# A nanobody interface on holo-[acyl-carrier-protein] synthase

The target is holo-[acyl-carrier-protein] synthase from Thermodesulfobacteriales: MLVGVGVDLVAVERVARLWKRYGKRFLRFFAEEEVAYARSRARGAEALAGAWAAKEALGKALGTGLSGFSPREVALVRRENGAPELRLSGRVARILEERKARAWVSLTHEAGVAAAVVILERS

The starting binder is a nanobody of 126 residues: QVQLVESGGGSVQAGGSLRLSCAASGNTSSILMMGWFRQAPGKEREGVAALNVVFGTTYYADSVKGRFTVSLDNAKNTVYLQMNSLKPEDTALYYCAADTEPSGFGLLRPEDVDYWGQGTQVTVSA

This is the structural model for those sequences.
């Protein structure tokens, strides 16, 4: 049963500029694994744009806002086959558990934009 | 240490506008989120607006959406709250708030705020 859908778009060039300008301060919004993945990529800013879009998309899918938790609680990670997956922790994990919901994510990028779709499914 | 100083409060008639300012000083590079709270007499302090200092993303309480706009002047380390179409229920002491941890994704929660301003009074008469 689908109980939420969220979508978000993030400009890659904007993320690249923020990373260059703010450095480590910018990276504090991401989990260590997200940062490590981005550093392993030729287009690291694209990876971080996708990660941010996924965090925002989850917030939209929940529909009630996501106040008072760290963006690191919503981590975009990669399976061994490279497929994107959300790792949830802290307050976000508790919200999903209380709603008996599972989060699914899909990513794409085109024309300098990273897009993320998050679907919440209750079993 | 971060210091926050609000200004711009005052009295207006319903339908009027005010612009609040919050100047940040000290270790401002540690700030990740800034925002505004308000507290009416006899009520709990509530979040009004928040801004991610790095991404520029803004968040608003439902009661002020479309009427209030939060913005940041990075060069001056100053956050603004433009308040339009003011209503008597907007009467409150308004506080600037700053968070040095990425604990805010949306409006700030009072328990997550690291630094508070002293507050500036906004009074809206019918």
């Amino acid at each position: 049963m689908l109980v939420g859908v969220g979508v978000d778009l993030v400009a890659v060039e904007r993320v690249a500029r923020l990373w260059k300008r703010y450095g480590k301060r910018f990276l504090r919004f991401f989990a260590e694994e997200e940062v490590a993945y981005a550093r392993s990529r030729a287009r690291g800013a694209e990876a971080l744009a996708g990660a941010w879009a996924a965090k925002e998309a989850l917030g939209k899918a929940l529909g009630t806002g996501l106040s008072g938790f760290s963006p690191r609680e919503v981590a975009l990670v990669r399976r061994e086959n490279g497929a994107p997956e959300l790792r949830l922790s802290g307050r976000v994990a508790r919200i999903l558990e209380e709603r008996k919901a599972r989060a699914w994510v899909s990513l794409t990028h085109e024309a300098g934009v990273a897009a993320a779709v998050v679907i919440l499914e209750r079993s | 240490q971060v210091q926050l100083v609000e200004s711009g409060g005052g009295s207006v008639q319903a339908g009027g506008s005010l612009r609040l300012s919050c100047a940040a000083s000290g270790n401002t590079s540690s700030i990740l989120m800034m925002g505004w709270f308000r507290q009416a007499p006899g009520k709990e302090r509530e979040g009004v607006a928040a801004l991610n200092v790095v991404f520029g993303t803004t968040y608003y309480a439902d009661s002020v959406k479309g009427r209030f706009t939060v913005s940041l002047d990075n060069a001056k380390n100053t956050v603004y709250l433009q308040m339009n179409s003011l209503k008597p229920e907007d009467t409150a002491l308004y506080y600037c708030a700053a968070d040095t941890e990425p604990s805010g994704f949306g409006l700030l929660r009072p328990e997550d705020v690291d630094y508070w301003g002293q507050g500036t009074q906004v009074t809206v008469s019918a």

The site is largely helical, with a hydrophobic patch formed by target Leu18, Phe26, Phe29 and Trp52 and bordered by Arg14, Arg25 and Arg28. The binder's CDR1 loop meets target Arg25, CDR2 covers the patch, and CDR3 reaches from target Arg28 to the segment between Leu66 and Pro71. Numbering is sequential along each chain and follows no antibody scheme.

All structures here are computed models, so every effect on binding is a prediction rather than a measurement. Each mutant is compared with the baseline, the best design up to that point.

## CDR2 and CDR1 at the hydrophobic patch and its rim

With Phe55 changed to Tyr, the binder is predicted to bind the target about as well as before. In CDR2, Phe55 lies against target Leu18, Phe26, Phe29, Phe30 and Trp52 and makes a backbone hydrogen bond to Arg14. Tyrosine keeps that bond but trades the phenylalanines for packing against Arg14, while binder Gly104 gains a backbone bond with target Phe69. Gains and losses may cancel, and the edit is not kept.

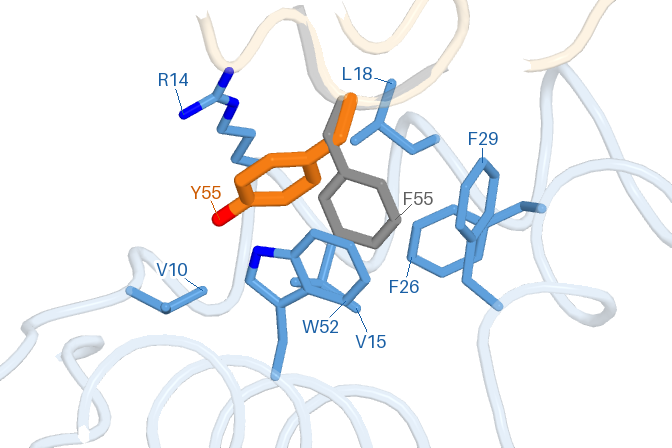
Phe55 to Tyr, with the old side chain in gray, the new in orange, and target residues including Arg14, Leu18 and Trp52 in blue. Throughout, dashed lines are the polar contacts of just the one model drawn; the text goes by what most predictions agree on, which may be fewer bonds.

The predicted effect of Phe55 to Leu on affinity is detrimental. Leucine retains the bond to target Arg14 but packs against only Phe26 and Trp52. Since tyrosine is tolerated, the patch seems to prefer a broad aromatic ring to a smaller aliphatic group. Phe55 stays.

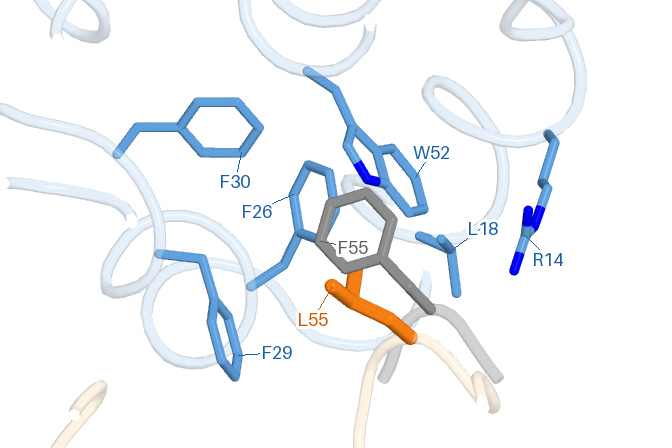
Phe55 to Leu among target Leu18, Phe26, Phe29, Phe30 and Trp52.

Ser29 to Lys, in CDR1, is expected to leave the strength of the complex essentially unchanged. Both residues make a backbone hydrogen bond to target Arg25, and the lysine adds no contact, which may explain the indifference. The starting design remains the baseline.

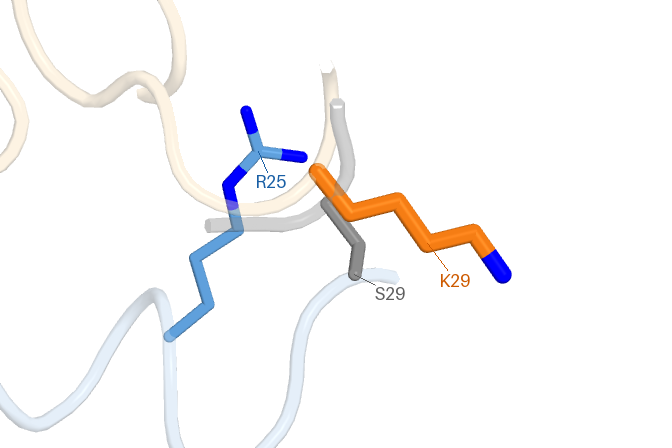
Ser29 to Lys beside target Arg25.

## CDR3 along the target's Leu66 to Pro71 segment

If the binder is given Gly104 to Asn, it is predicted to bind the target far better. Glycine only grazes target Phe69 and Pro71, whereas asparagine rests against Gly68 and hydrogen bonds to its backbone. Binder Phe105 loses its contact with target Lys55. The gain may come from the new contacts, from reduced loop flexibility once glycine is gone, or from both. This mutant becomes the baseline.

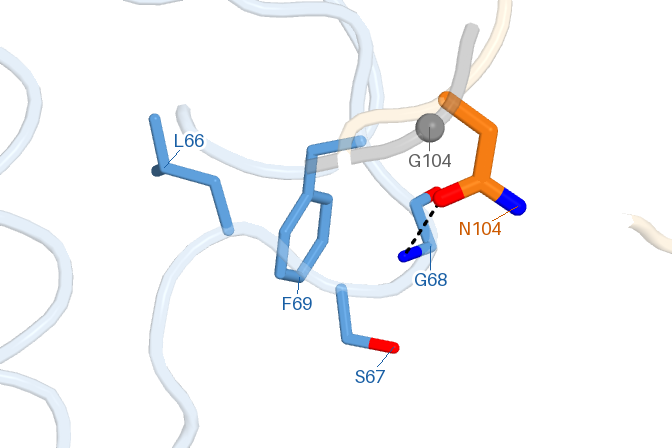
Gly104 to Asn with target Leu66, Ser67, Gly68 and Phe69.

For Arg109 to Gln, the computed effect on affinity is strongly detrimental. In the baseline, Arg109 sits near the like charge of target Arg91, while glutamine makes no lasting contact with the target. Removing a repulsion would ordinarily help, so the contacts do not explain this result. Arg109 is retained.

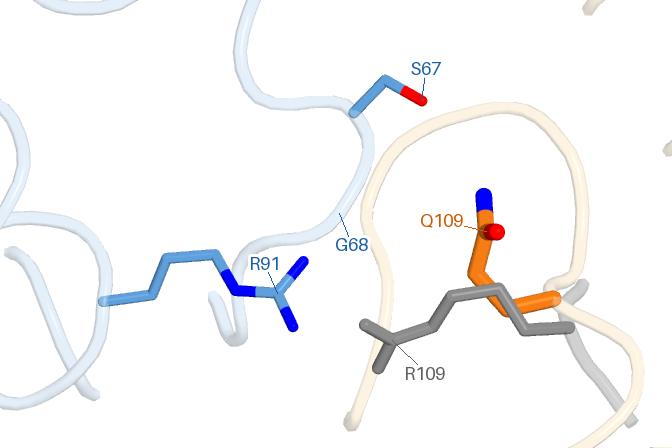
Arg109 to Gln with target Ser67, Gly68 and Arg91.

Ser103 to Pro is expected to weaken the complex greatly. Serine only brushes target Phe69 and Ser70, yet with proline the binder cannot be placed reliably on the target. Proline restricts the backbone and removes its amide hydrogen, either of which could disturb the shape of CDR3. The edit is discarded.

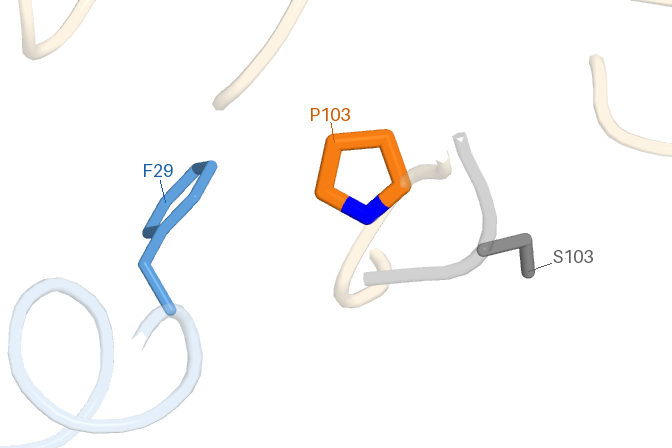
Ser103 to Pro with target Phe29.

Given Asn104 to Pro, the binder is predicted to bind better. Proline gives up the asparagine's contacts with target Gly68 and instead lies against Ser67, Phe69 and Ser70. Next door, binder Phe105 switches its backbone hydrogen bond from target Phe69 to Leu66. In CDR2, Asn52 no longer packs against target Phe29, and Phe55 loses its bond to target Arg14. The ring plausibly fixes a turn that fits this segment well enough to outweigh those losses. Pro104 is carried forward in the new baseline.

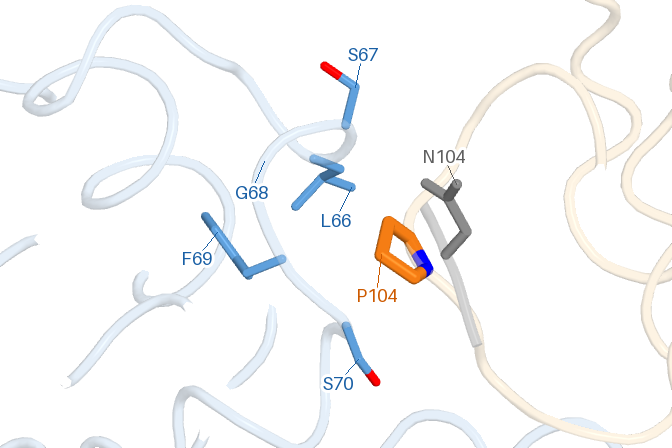
Asn104 to Pro alongside target Leu66 through Ser70.

The modelled effect of Pro102 to Leu on affinity is severely detrimental. Pro102 sits against target Arg28, Phe29 and Arg72 and makes a backbone hydrogen bond to Ser70. Leucine keeps most of this but exchanges Arg28 for Pro71. The salt bridge from binder Glu101 to target Arg28 also disappears, and binder Pro104 leaves target Ser67 and Ser70. The loop appears to shift, and a hydrogen bond gained between binder Asn74 and target Tyr22 does not compensate. Pro102 stays.

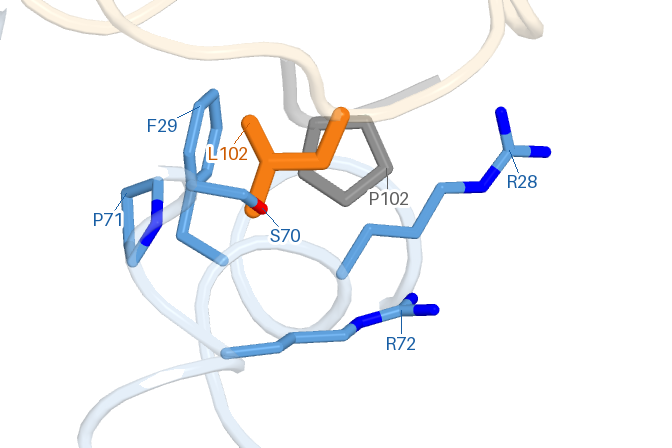
Pro102 to Leu with target Arg28, Phe29, Ser70, Pro71 and Arg72.

Thr100 to Tyr is expected to make the complex much weaker. Thr100 makes a backbone hydrogen bond to target Arg28, but the mutant yields no trustworthy bound arrangement to compare. The large ring may not fit at this point in CDR3. The baseline is unchanged.

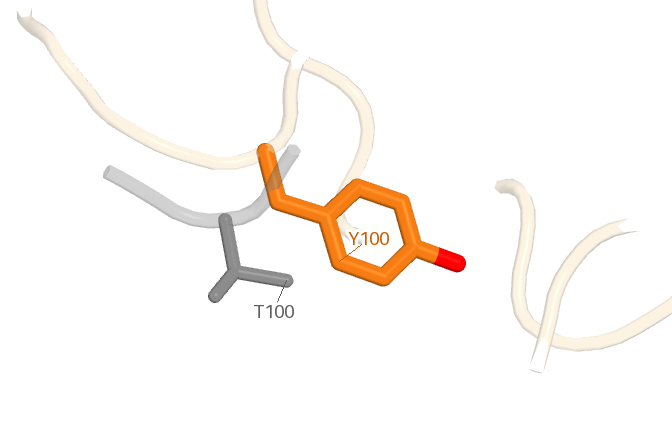
Thr100 to Tyr, with no target residue near enough to be drawn.

If Pro104 is changed to Lys, the binder is expected to bind far worse. Lysine touches target Gly68 and Phe69 but loses Ser67 and Ser70. Binder Phe105 leaves target Phe29, and its backbone bonds to Gly68 and Phe69 instead of Leu66. Farther away, binder Asn52 regains target Phe29, while binder Thr28 loses its bond to target Arg25. A flexible residue probably cannot hold the turn as proline does, and the edit is dropped.

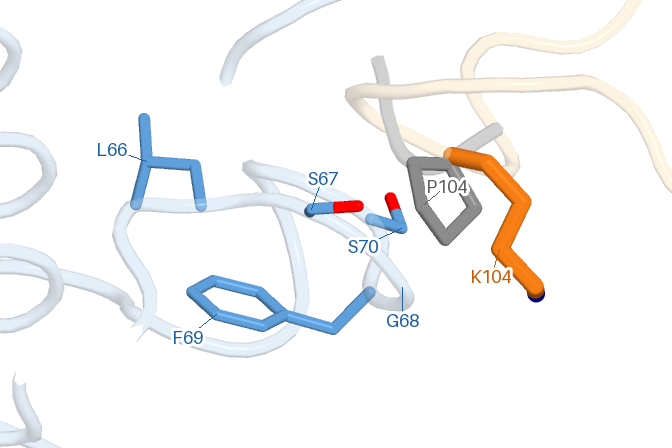
Pro104 to Lys alongside target Leu66 through Ser70.

The predicted effect of Pro104 to Ile on affinity is strongly detrimental. Isoleucine meets target Trp52 and Pro71 in place of Ser67, Phe69 and Ser70. As with lysine, binder Asn52 regains target Phe29 and binder Phe105 loses its bond with target Leu66. This suggests that proline contributes a backbone geometry that hydrophobicity alone cannot replace. Pro104 remains.

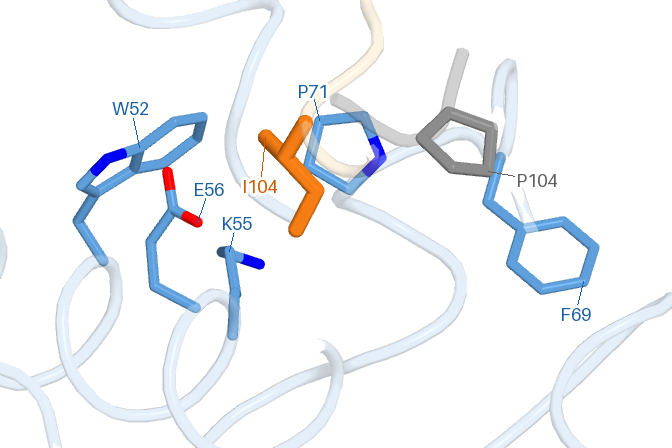
Pro104 to Ile, with the old binder laid onto the new pose, near target Trp52, Phe69 and Pro71.

## The three loops around target Arg25, Phe29 and Trp52

Asn52 to Thr, in CDR2, is expected to weaken the complex considerably. The baseline asparagine only skims target Phe29, and threonine has no persistent contact. Yet CDR3 rearranges: Pro104 trades target Ser67 and Ser70 for Gly68, and the backbone bond of Phe105 moves from target Leu66 to Gly68. Binder Asn74 gains a hydrogen bond to target Tyr22. Asn52 may therefore act indirectly, by supporting the loops, and it is kept.

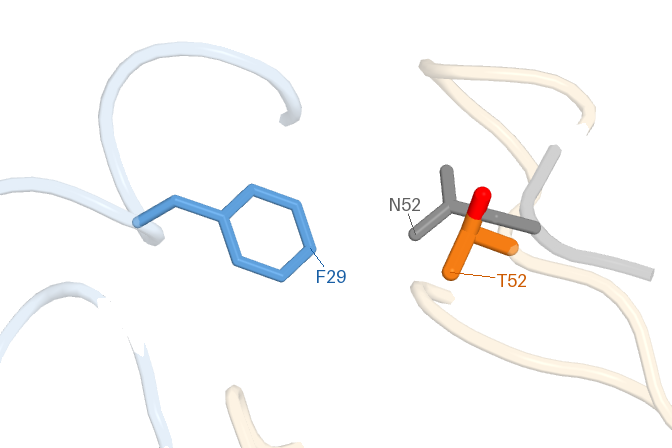
Asn52 to Thr near target Phe29.

With Phe105 changed to Trp in CDR3, the binder is predicted to bind worse. Phenylalanine nestles among target Phe29, Trp52, Leu66 and Pro71. Tryptophan loses Phe29 and the backbone bond with Leu66, but reaches Lys55 and Glu56 and hydrogen bonds to Glu56 and Ser67. Binder Phe55, Pro102 and Pro104 also gain contacts. However, the salt bridge from Glu101 to target Arg28, the bond from Pro102 to target Ser70 and the packing of Pro104 against target Ser67 are lost. The larger ring seems to displace better interactions than it creates, and Phe105 stays.

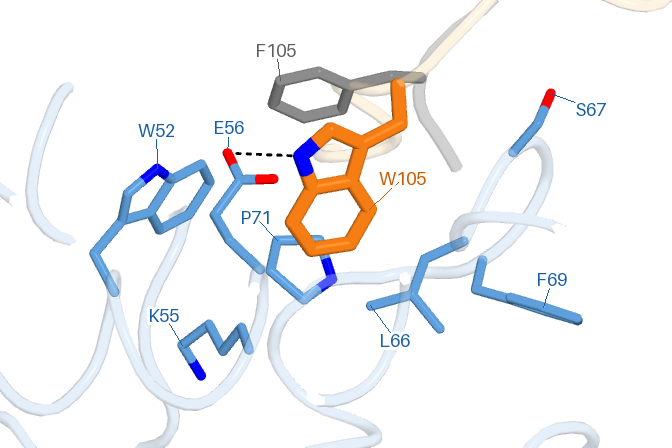
Phe105 to Trp among target Trp52, Lys55, Glu56, Leu66 and Pro71.

No appreciable effect on affinity is expected from Thr28 to Ser. This CDR1 position keeps its backbone hydrogen bond to target Arg25, so the threonine's methyl group appears dispensable. The baseline stands.

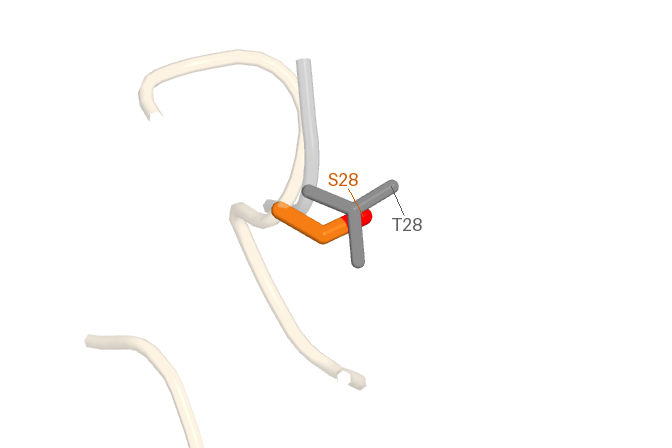
Thr28 to Ser, with no target residue within drawing range.

Val54 to Tyr is expected to weaken the complex sharply. This CDR2 valine fits among target Tyr22, Arg25, Phe26 and Phe29, whereas the mutant has no dependable placement. A space suited to a compact side chain is probably too tight for tyrosine, and the edit is rejected.

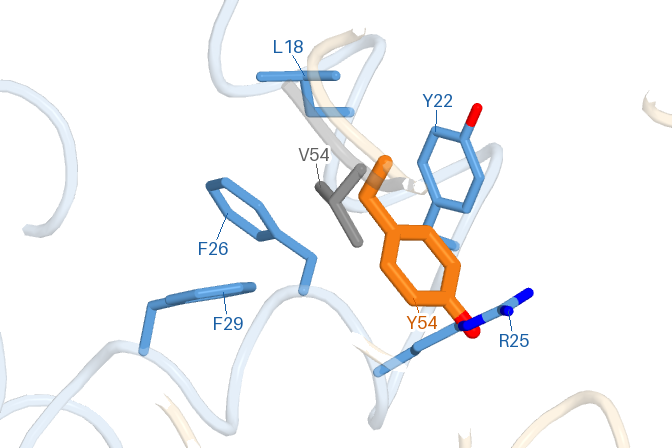
Val54 to Tyr, with the mutant laid onto the earlier design's pose, among target Tyr22, Arg25, Phe26 and Phe29.

If the binder is given Asn52 to Arg, it is predicted to bind far worse. Asparagine makes only glancing contact with target Phe29, and with arginine the bound position becomes uncertain. Bulk and positive charge could both be unwelcome at this arginine-rich site, but small, neutral threonine also fares poorly, which points to a structural role for asparagine. The edit is not adopted.

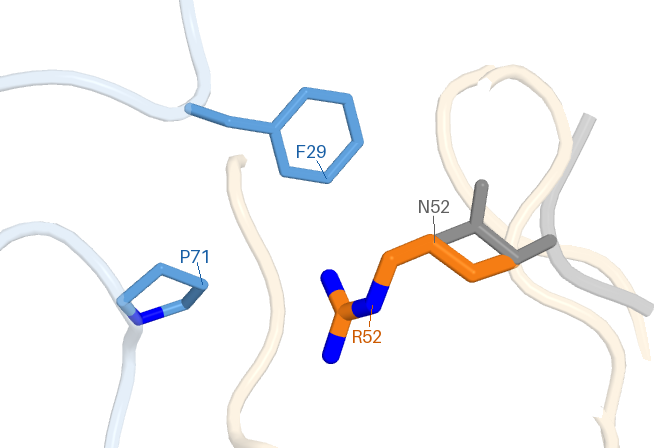
Asn52 to Arg with target Phe29 and Pro71.

## The interface as a whole

The best design differs from the start only by Gly104 to Pro, reached by way of asparagine. It is predicted to bind far better, and its interface is modelled with confidence.

Its sequence is: QVQLVESGGGSVQAGGSLRLSCAASGNTSSILMMGWFRQAPGKEREGVAALNVVFGTTYYADSVKGRFTVSLDNAKNTVYLQMNSLKPEDTALYYCAADTEPSPFGLLRPEDVDYWGQGTQVTVSA

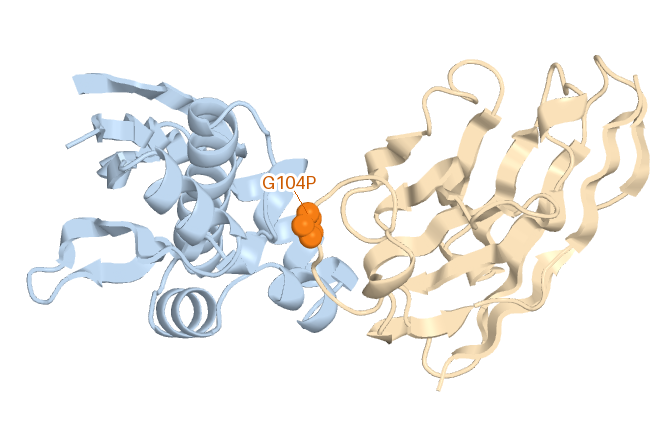
The final complex, with the target in pale blue, the binder in pale orange and the side chain introduced by Gly104 to Pro as orange spheres.

Against this target, the predictions favor closely fitted hydrophobic side chains around target Phe29: binder Leu32, a compact Val54, an aromatic ring at 55, and phenylalanine over tryptophan at 105. At the rim, binder residues 28, 29 and 31 hold target Arg25 through backbone hydrogen bonds, with some latitude in the side chains at 28 and 29. Binder Thr100 and the acidic Glu101 engage target Arg28.

Along the target's Leu66 to Pro71 segment, the predictions favor a CDR3 shaped by proline at 102 and 104, though not at 103. They argue against tyrosine's bulk at binder positions 54 and 100, and against replacing binder Asn52 or Arg109 merely because their direct contacts look sparse or unfavorable.